Researcher: The target is a bacterial protein annotated as an addiction module antitoxin, and the binder is an antibody Fv.

Target: MSYNIHLTQSFKQSVKRLGKRYRHVKDDVSKVIESLAHTPTAGALIPGSAGVRKLRVNNSDMAKGKSSGYRLLYLMSDSPDSKLYLLLLYAKSDQTDVTKRDLDELIEALKTETAVTDTQGDAPSEGSPTITKTPE

Starting design: VH: DVQLKQSGPGLVQPSQSLSITCTVSGFSLTDYSVHWVRQSPGKGLEWLGVIRRSGNTYYNAAFISRLTISKDNSKSQVFFKMNSLQANDTGIYYCGRSLLGTGMDYWGQGTSVTVSS VL: DIQMTQTTSSLSASLGDRVTISCRASQDISGSVNWYQQKPDGTVKLLIYYTTKLYSGVPSRFSGSGSGTDYSLTISNLEQEDIATYFCQQVGDDSDTFGGGTKLEIK

Modelled complex:
């Protein structure tokens, strides 16, 4: 099909946490994932996020109204393998929006997770990158 | 049951290094970040730095030249090392976990550090 | 570099009162503010995250509000157990800073 879905660790953890309150969260998300694989641009681009998209997801455990559902954050791969990285699921009732710091941390975790699969070659060991940031 | 337990020396001589180990249980260091803060009578609470689930570290600019945070995910341990301690570094040092920007919901018991003289 | 200022270092109020503790940022925050309670024995609890969200198990008499540079914690129907020092924490894009604290006493 057009895009392959990759469930990141951050996404899996977020669904697990939501499942403690919302019995049908996995069913609600699974329907959207199937649709998204065929229409990967369905979510709105988050300005300044290096390509992260946000998509509304119905919460079947709540009263009607799209504003009380979930938000799915995901990233489309630019590579020929046509991957969709699911980054986070959150309930709109728990937070209004995602901060720049949250997005940066999700992207960091994705890069670390995918870099492990790139080390199967005959390459020597490499040092861990350290990013130094000055609070201001 | 989430816990962060701190160990390390409480009395340090001037110019020496401080090392604290924060051993965590009830959660994984691959899922949560760990922050370090200290509390002193003259300065209140000061954020010192963080090690994120990715292993990336971020430091308060005032401490970056002498502070190193690292971890061992398999041992559930976070390591804090600060060099060149002076009297004004006396205080209580805490580790605490955080999920993204939600704040420190569990804190270690604190390590009281006195820099003598 | 963002500083968080709690101009009131100590506050006295009566049981049952509504109390508001203020925290001001040195510049506009695009992120959020967290609130903590430190009991006299030194234990610290998270009360509010993402400016307005009540942490699990925290009594509903606690609430948070604010935007831009001005943030507040409100305690309605003050109880004896609320004797503590309260700290705000700025969580922005590039910084994590705490306010100086506000000590709350019942009288």
């Amino acid at each position: 099909m057009s895009y392959n879905i990759h469930l990141t660790q951050s996404f899996k953890q977020s669904v697990k946490r939501l499942g403690k309150r919302y019995r049908h969260v996995k069913d609600d998300v699974s329907k959207v994932i199937e649709s998204l694989a065929h229409t990967p641009t369905a979510g709105a681009l988050i300005p300044g996020s290096a390509g992260v998209r946000k998509l509304r997801v119905n919460n079947s455990d709540m009263a009607k109204g799209k504003s009380s559902g979930y938000r799915l954050l995901y990233l489309m791969s630019d590579s020929p393998d046509s991957k969709l990285y699911l980054l986070l699921l959150y309930a709109k009732s728990d937070q209004t929006d995602v901060t720049k710091r949250d997005l940066d941390e999700l992207i960091e975790a994705l890069k670390t997770e995918t870099a492990v699969t790139d080390t199967q070659g005959d390459a020597p060991s490499e040092g861990s990158p350290t990013i130094t940031k000055t609070p201001e | 049951d989430v816990q962060l337990k701190q160990s390390g020396p409480g009395l340090v001589q001037p110019s020496q290094s401080l090392s604290i180990t924060c051993t965590v249980s009830g959660f994984s260091l691959t899922d949560y970040s760990v922050h370090w803060v200290r509390q002193s009578p003259g300065k209140g609470l000061e954020w010192l730095g963080v090690i994120r689930r990715s292993g990336n570290t971020y430091y308060n600019a005032a401490f970056i030249s002498r502070l190193t945070i690292s971890k061992d995910n398999s041992k559930s341990q976070v390591f804090f090392k600060m060099n060149s301690l002076q009297a004004n570094d006396t205080g209580i040092y805490y580790c605490g976990r955080s999920l993204l920007g939600t704040g420190m919901d569990y804190w270690g018991q604190g390590t009281s550090v006195t820099v003598s003289s | 570099d963002i500083q968080m200022t709690q101009t009131t270092s100590s506050l006295s109020a009566s049981l049952g009162d509504r109390v508001t503790i203020s925290c001001r940022a040195s510049q506009d925050i695009s992120g959020s503010v967290n609130w903590y309670q430190q009991k006299p024995d030194g234990t610290v609890k998270l009360l509010i995250y993402y400016t307005t969200k009540l942490y699990s198990g925290v009594p509903s008499r606690f609430s948070g509000s604010g935007s831009g540079t001005d943030y507040s914690l409100t305690i309605s129907n003050l109880e004896q157990e609320d004797i503590a020092t309260y700290f705000c924490q700025q969580v922005g894009d590039d910084s994590d800073t705490f306010g100086g604290g506000t000590k709350l006493e019942i009288k």

What is the site like?

Modeller: It is mostly helical, joining an N-terminal helix with a later stretch rich in charged residues. Both the complexes and the binding outcomes here are computed, not measured. HC and LC mark the antibody's heavy and light chains, each numbered sequentially.

Researcher: Take HC N to D at position 56 with HC Y to I at position 58. Both old residues rest against target E108, and the tyrosine hydrogen-bonds to it. Is predicted binding up, down or flat?

Modeller: Far down, so the starting design stays. No reliable pose emerges. Placing an acid beside a glutamate and removing its hydrogen-bond partner could both hurt.

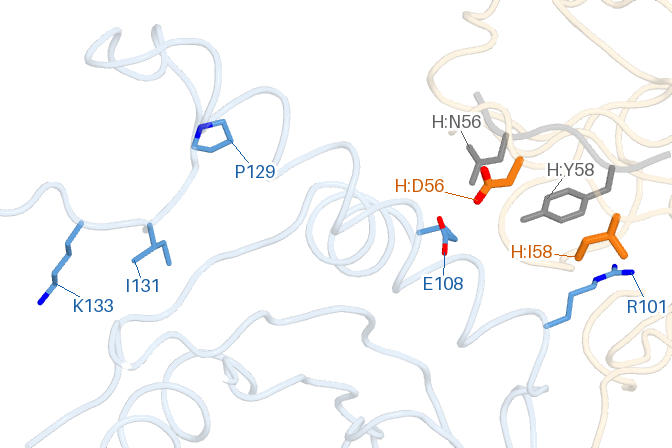
HC N to D at position 56 and Y to I at position 58, old side chains gray and new orange, with target residues including R101 and E108 in blue. The close-ups each come from a single predicted structure, whose polar contacts are dashed; some don't hold up in repeat predictions, and the text doesn't count them.

Researcher: How does HC N to M at position 56, that same neighbour of target E108, stack up against the start?

Modeller: Ahead in predicted binding, and it is kept. Methionine still lies against target E108, and its flexible, nonpolar chain may better suit the glutamate's carbon stem.

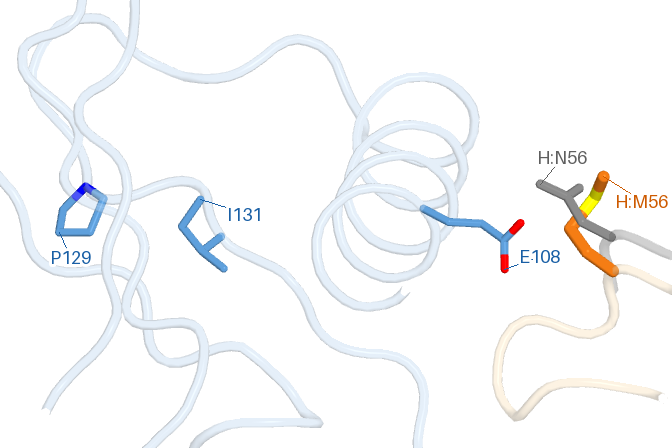
HC N to M at position 56, with target E108, P129 and I131.

Researcher: LC D93 only grazes target R101. Should I expect D to L at position 93 to boost binding?

Modeller: No, expect a steep decline, so the swap is dropped. The variant cannot be placed confidently, and so faint an original contact doesn't explain the loss.

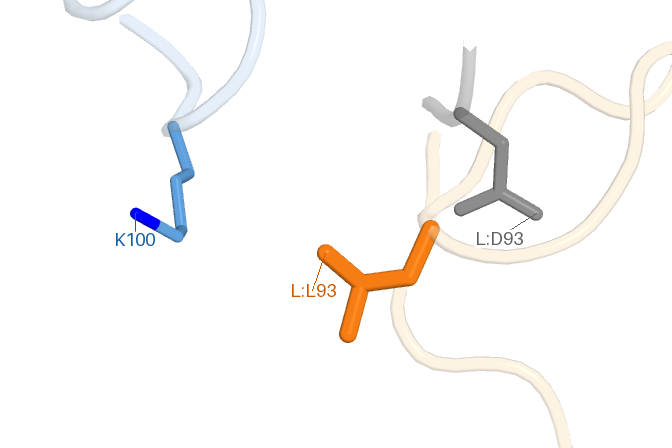
LC D to L at position 93, laid onto the earlier pose, with target K100.

Researcher: Now pair that swap with HC G to S at position 101, where the glycine backbone hydrogen-bonds to target D102. Up, down or flat?

Modeller: Up in the prediction, and both carry forward. Serine keeps the backbone bond and adds hydrogen bonds to target T99 and D102, while LC L93 meets target K100. Only the serine separates this from the previous variant, so its hydroxyl probably supplies the benefit.

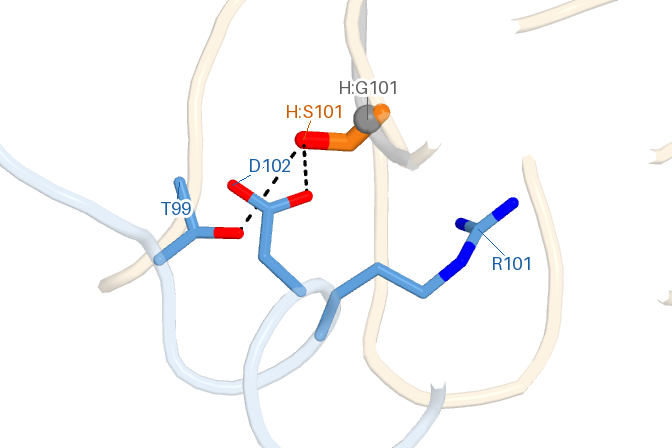
HC G to S at position 101, the old binder laid onto the new pose, with target T99, R101 and D102.

Researcher: Next come HC D to Q at position 31, LC K to R at position 53 and LC L to W at position 93. The aspartate touches target Q13, the lysine target D94 and Q95, and the leucine target K100. How does this compare with the best design so far?

Modeller: It is predicted far behind and set aside. Yet glutamine hydrogen-bonds to target Q13, and arginine to target T96 and the backbone from K92 to D94. Tryptophan sits against target D104, and LC Y49 loses target D94. These contacts don't explain the decline or single out a swap.

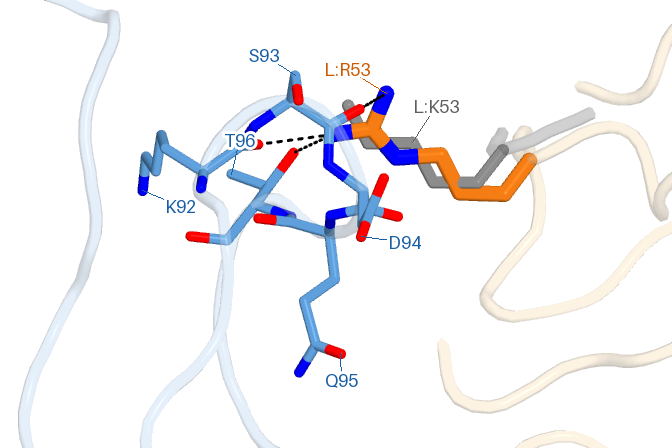
LC K to R at position 53, with target K92 through T96.

Researcher: HC R52 forms a salt bridge with target E108 and leans on target E105, but sits near the positive target R101. Should R to Y at position 52 boost binding?

Modeller: No, expect a large decline, so arginine stays. Tyrosine hydrogen-bonds to target R101 and D102, but the pose shifts, and target E108 loses both the salt bridge and its bond to HC S54. The charge pair seems to be worth more than the new bonds.

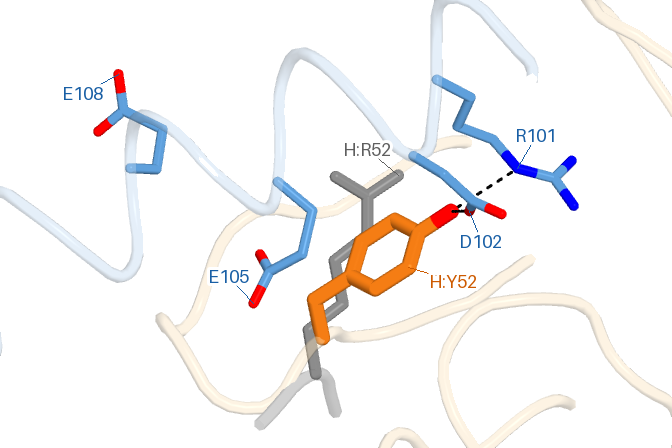
HC R to Y at position 52, with target R101, D102, E105 and E108.

Researcher: What about HC R to A at position 52 with HC S to N at position 54? That serine hydrogen-bonds to target E108 and also touches target A109. Which way does the prediction go?

Modeller: Sharply down, and neither is kept. There is no dependable pose to read. Losing the salt bridge is again plausible, though asparagine may contribute.

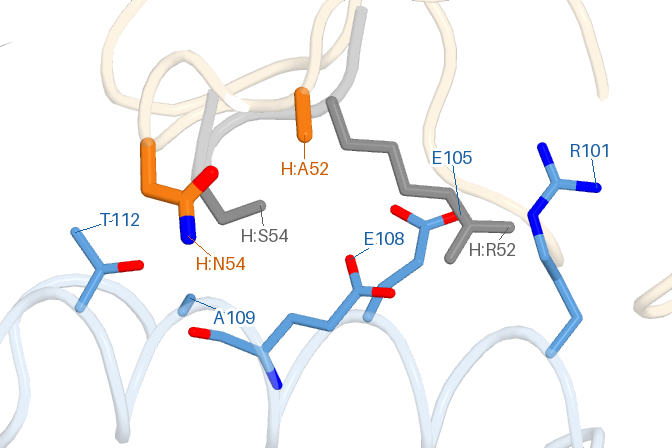
HC R to A at position 52 and S to N at position 54, laid onto the earlier pose, with target E105, E108 and A109.

Researcher: HC R53 hydrogen-bonds to target S10 and contacts target A109. How does R to M at position 53 stack up?

Modeller: Ahead in predicted binding, making it the best design so far. Methionine nestles against target E105, L106 and A109, a partly nonpolar patch that probably prefers it to a charge. HC D31 gains a hydrogen bond to target Q9, and HC S54 trades its bond to target E108 for a backbone bond to target T112.

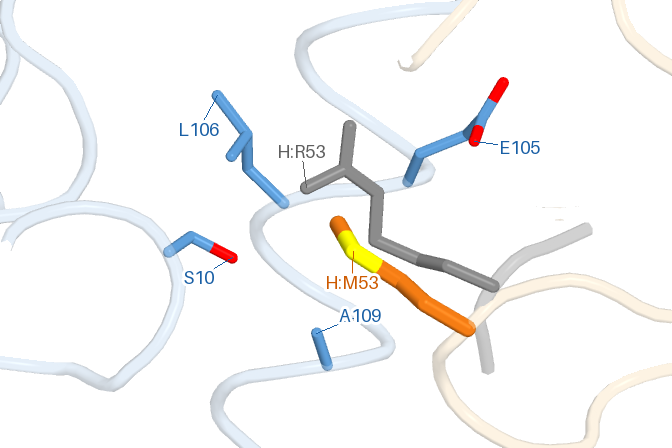
HC R to M at position 53, with target S10, E105, L106 and A109.

Researcher: Consider HC L to W at position 99, HC T to R at position 102 and LC S to T at position 95. The leucine touches target R17, HC T102 has no steady partner, and the serine brushes target R101. Should I expect a boost?

Modeller: Yes, a boost is predicted, and all are kept. In a shifted pose, tryptophan spreads across target Q13, S14, R17 and L88. Arginine hydrogen-bonds to target Q95 despite nearing the positive target R17, and LC T95 remains marginal. HC Y32 gains hydrogen bonds to target Q13 and R17. The broad ring may fill space better, but its share isn't isolated.

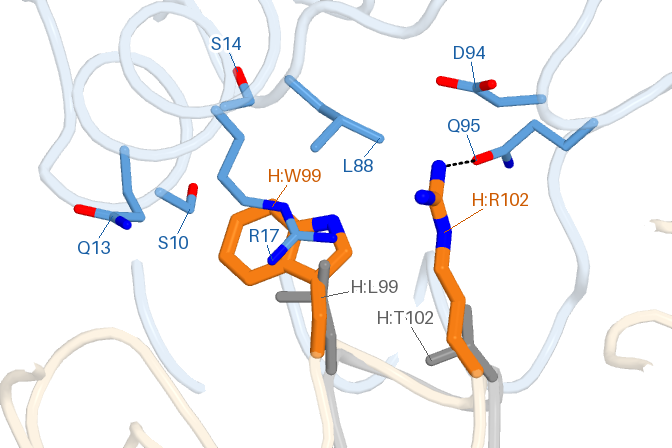
HC L to W at position 99 and T to R at position 102, with target Q13, S14, R17, L88 and Q95.

Researcher: HC R52 still bridges to target E108. With R to P at position 52, is predicted binding up, down or flat?

Modeller: Far down, so arginine remains. Proline touches target E105, but the bridge disappears, as does the bond from HC Y58 to target E108. Proline may strain the loop, though the missing positive charge is what all these replacements share.

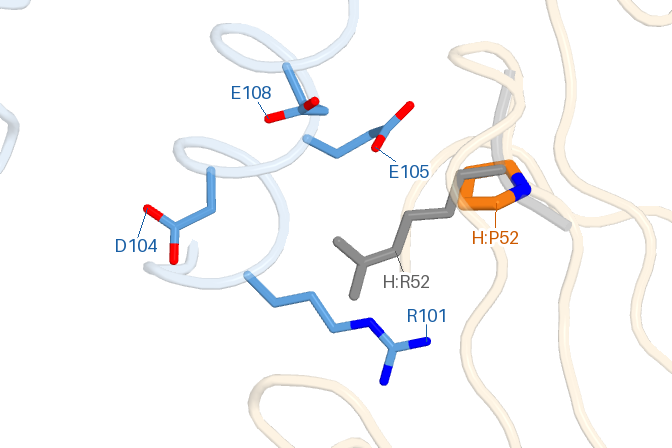
HC R to P at position 52, with target R101, D104, E105 and E108.

Researcher: LC L93 rests on target K100. How does L to P at position 93 compare with the best design so far?

Modeller: Roughly level in the prediction, and it isn't adopted. Proline only skims target R101, and HC S54 regains its bond to target E108. The leucine's contact looks dispensable.

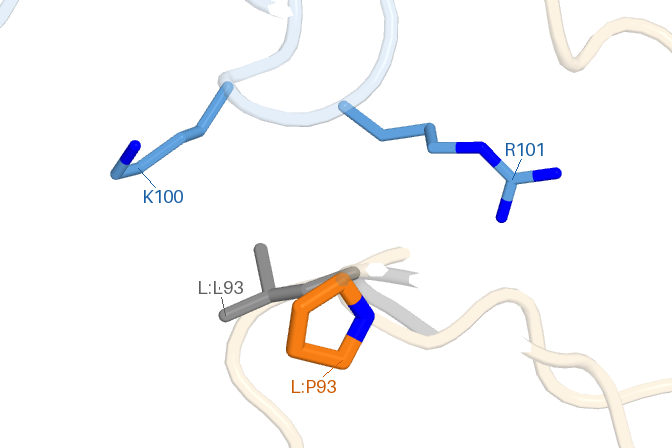
LC L to P at position 93, with target K100 and R101.

Researcher: Should I expect a boost from reverting that leucine, LC L to D at position 93?

Modeller: No, expect little change, and leucine stays. Aspartate again just reaches target R101, while HC R52 and S54 gain contacts with target E108. In this design the position seems to contribute little.

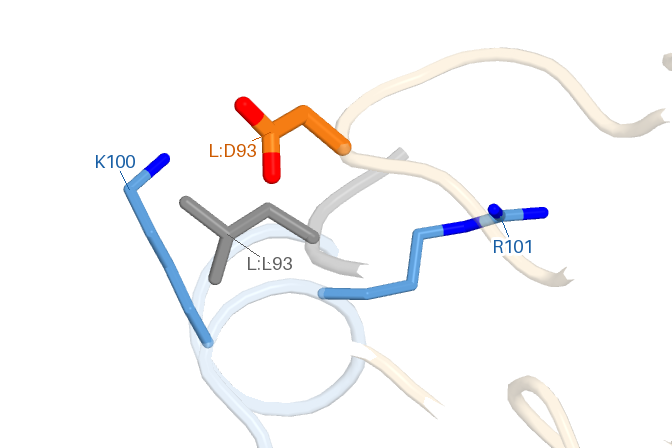
LC L to D at position 93, with target K100 and R101.

Researcher: Take HC L to Y at position 100 with LC Y to F at position 49. The leucine sits among target L88, D102, E105 and L106, and the framework tyrosine hydrogen-bonds to the backbone of target D94. Up, down or flat?

Modeller: Predicted binding is down, and both are dropped. HC Y100 keeps the same neighbours, but phenylalanine lacks the hydroxyl for that backbone bond. HC Y32 also loses target Q13, and HC M53 loses target S10. Either the extra bulk or the missing hydroxyl could be responsible.

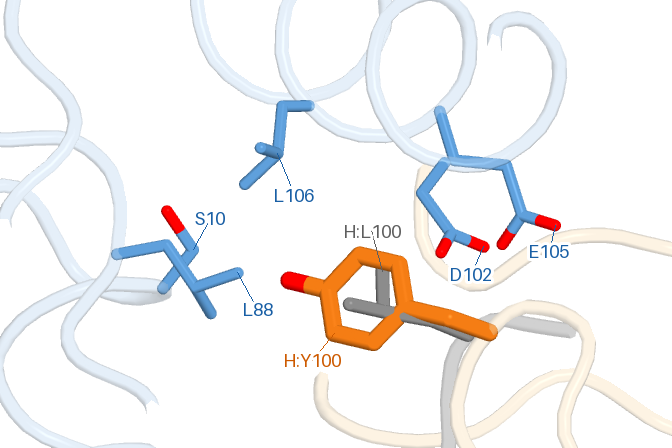
HC L to Y at position 100, with target L88, D102, E105 and L106.

Researcher: LC D94 has only a glancing contact with target R101. How does D to E at position 94 stack up?

Modeller: Roughly level in predicted binding, so aspartate stays. Glutamate is just as peripheral and carries the same charge, which probably explains the tie.

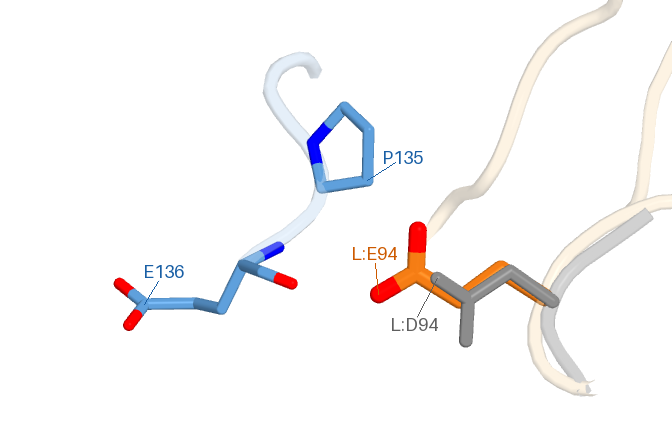
LC D to E at position 94, with target P135 and E136.

Researcher: Which design is best overall?

Modeller: The one carrying HC M53, M56, W99, S101 and R102 with LC L93 and T95. Its interface is confidently modelled, and it is predicted to bind far better than the start.

Final design: VH: DVQLKQSGPGLVQPSQSLSITCTVSGFSLTDYSVHWVRQSPGKGLEWLGVIRMSGMTYYNAAFISRLTISKDNSKSQVFFKMNSLQANDTGIYYCGRSWLSRGMDYWGQGTSVTVSS VL: DIQMTQTTSSLSASLGDRVTISCRASQDISGSVNWYQQKPDGTVKLLIYYTTKLYSGVPSRFSGSGSGTDYSLTISNLEQEDIATYFCQQVGLDTDTFGGGTKLEIK

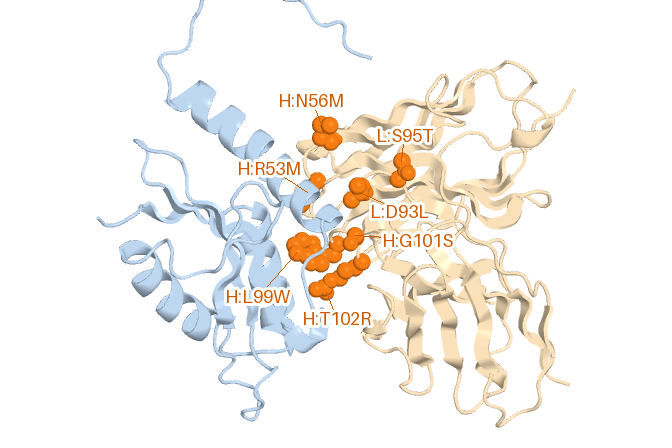
The whole final complex, target pale blue and binder pale orange, with side chains that differ from the start as orange spheres.

Researcher: What does this target want from a binder?

Modeller: Around target E108, the predictions favor a positive arginine at HC 52, a nonpolar methionine at HC 56 and probably a hydrogen-bonding tyrosine at HC 58. They favor methionine at HC 53 against target L106 and A109, and a small hydroxyl at HC 101 for target D102. LC Y50 also bonds to target D102, and LC D96 pairs with target R101, though neither is varied.

Combined swaps give less certain support to a broad aromatic at HC 99, leucine at HC 100, arginine at HC 102 and tyrosine at LC 49. LC 93 depends on context, and LC 94 accepts either acid.

The predictions argue against replacing HC R52, putting an acid beside target E108 while removing its tyrosine partner, or enlarging HC 100 while stripping the LC 49 hydroxyl. Extra hydrogen bonds alone don't guarantee better predicted binding.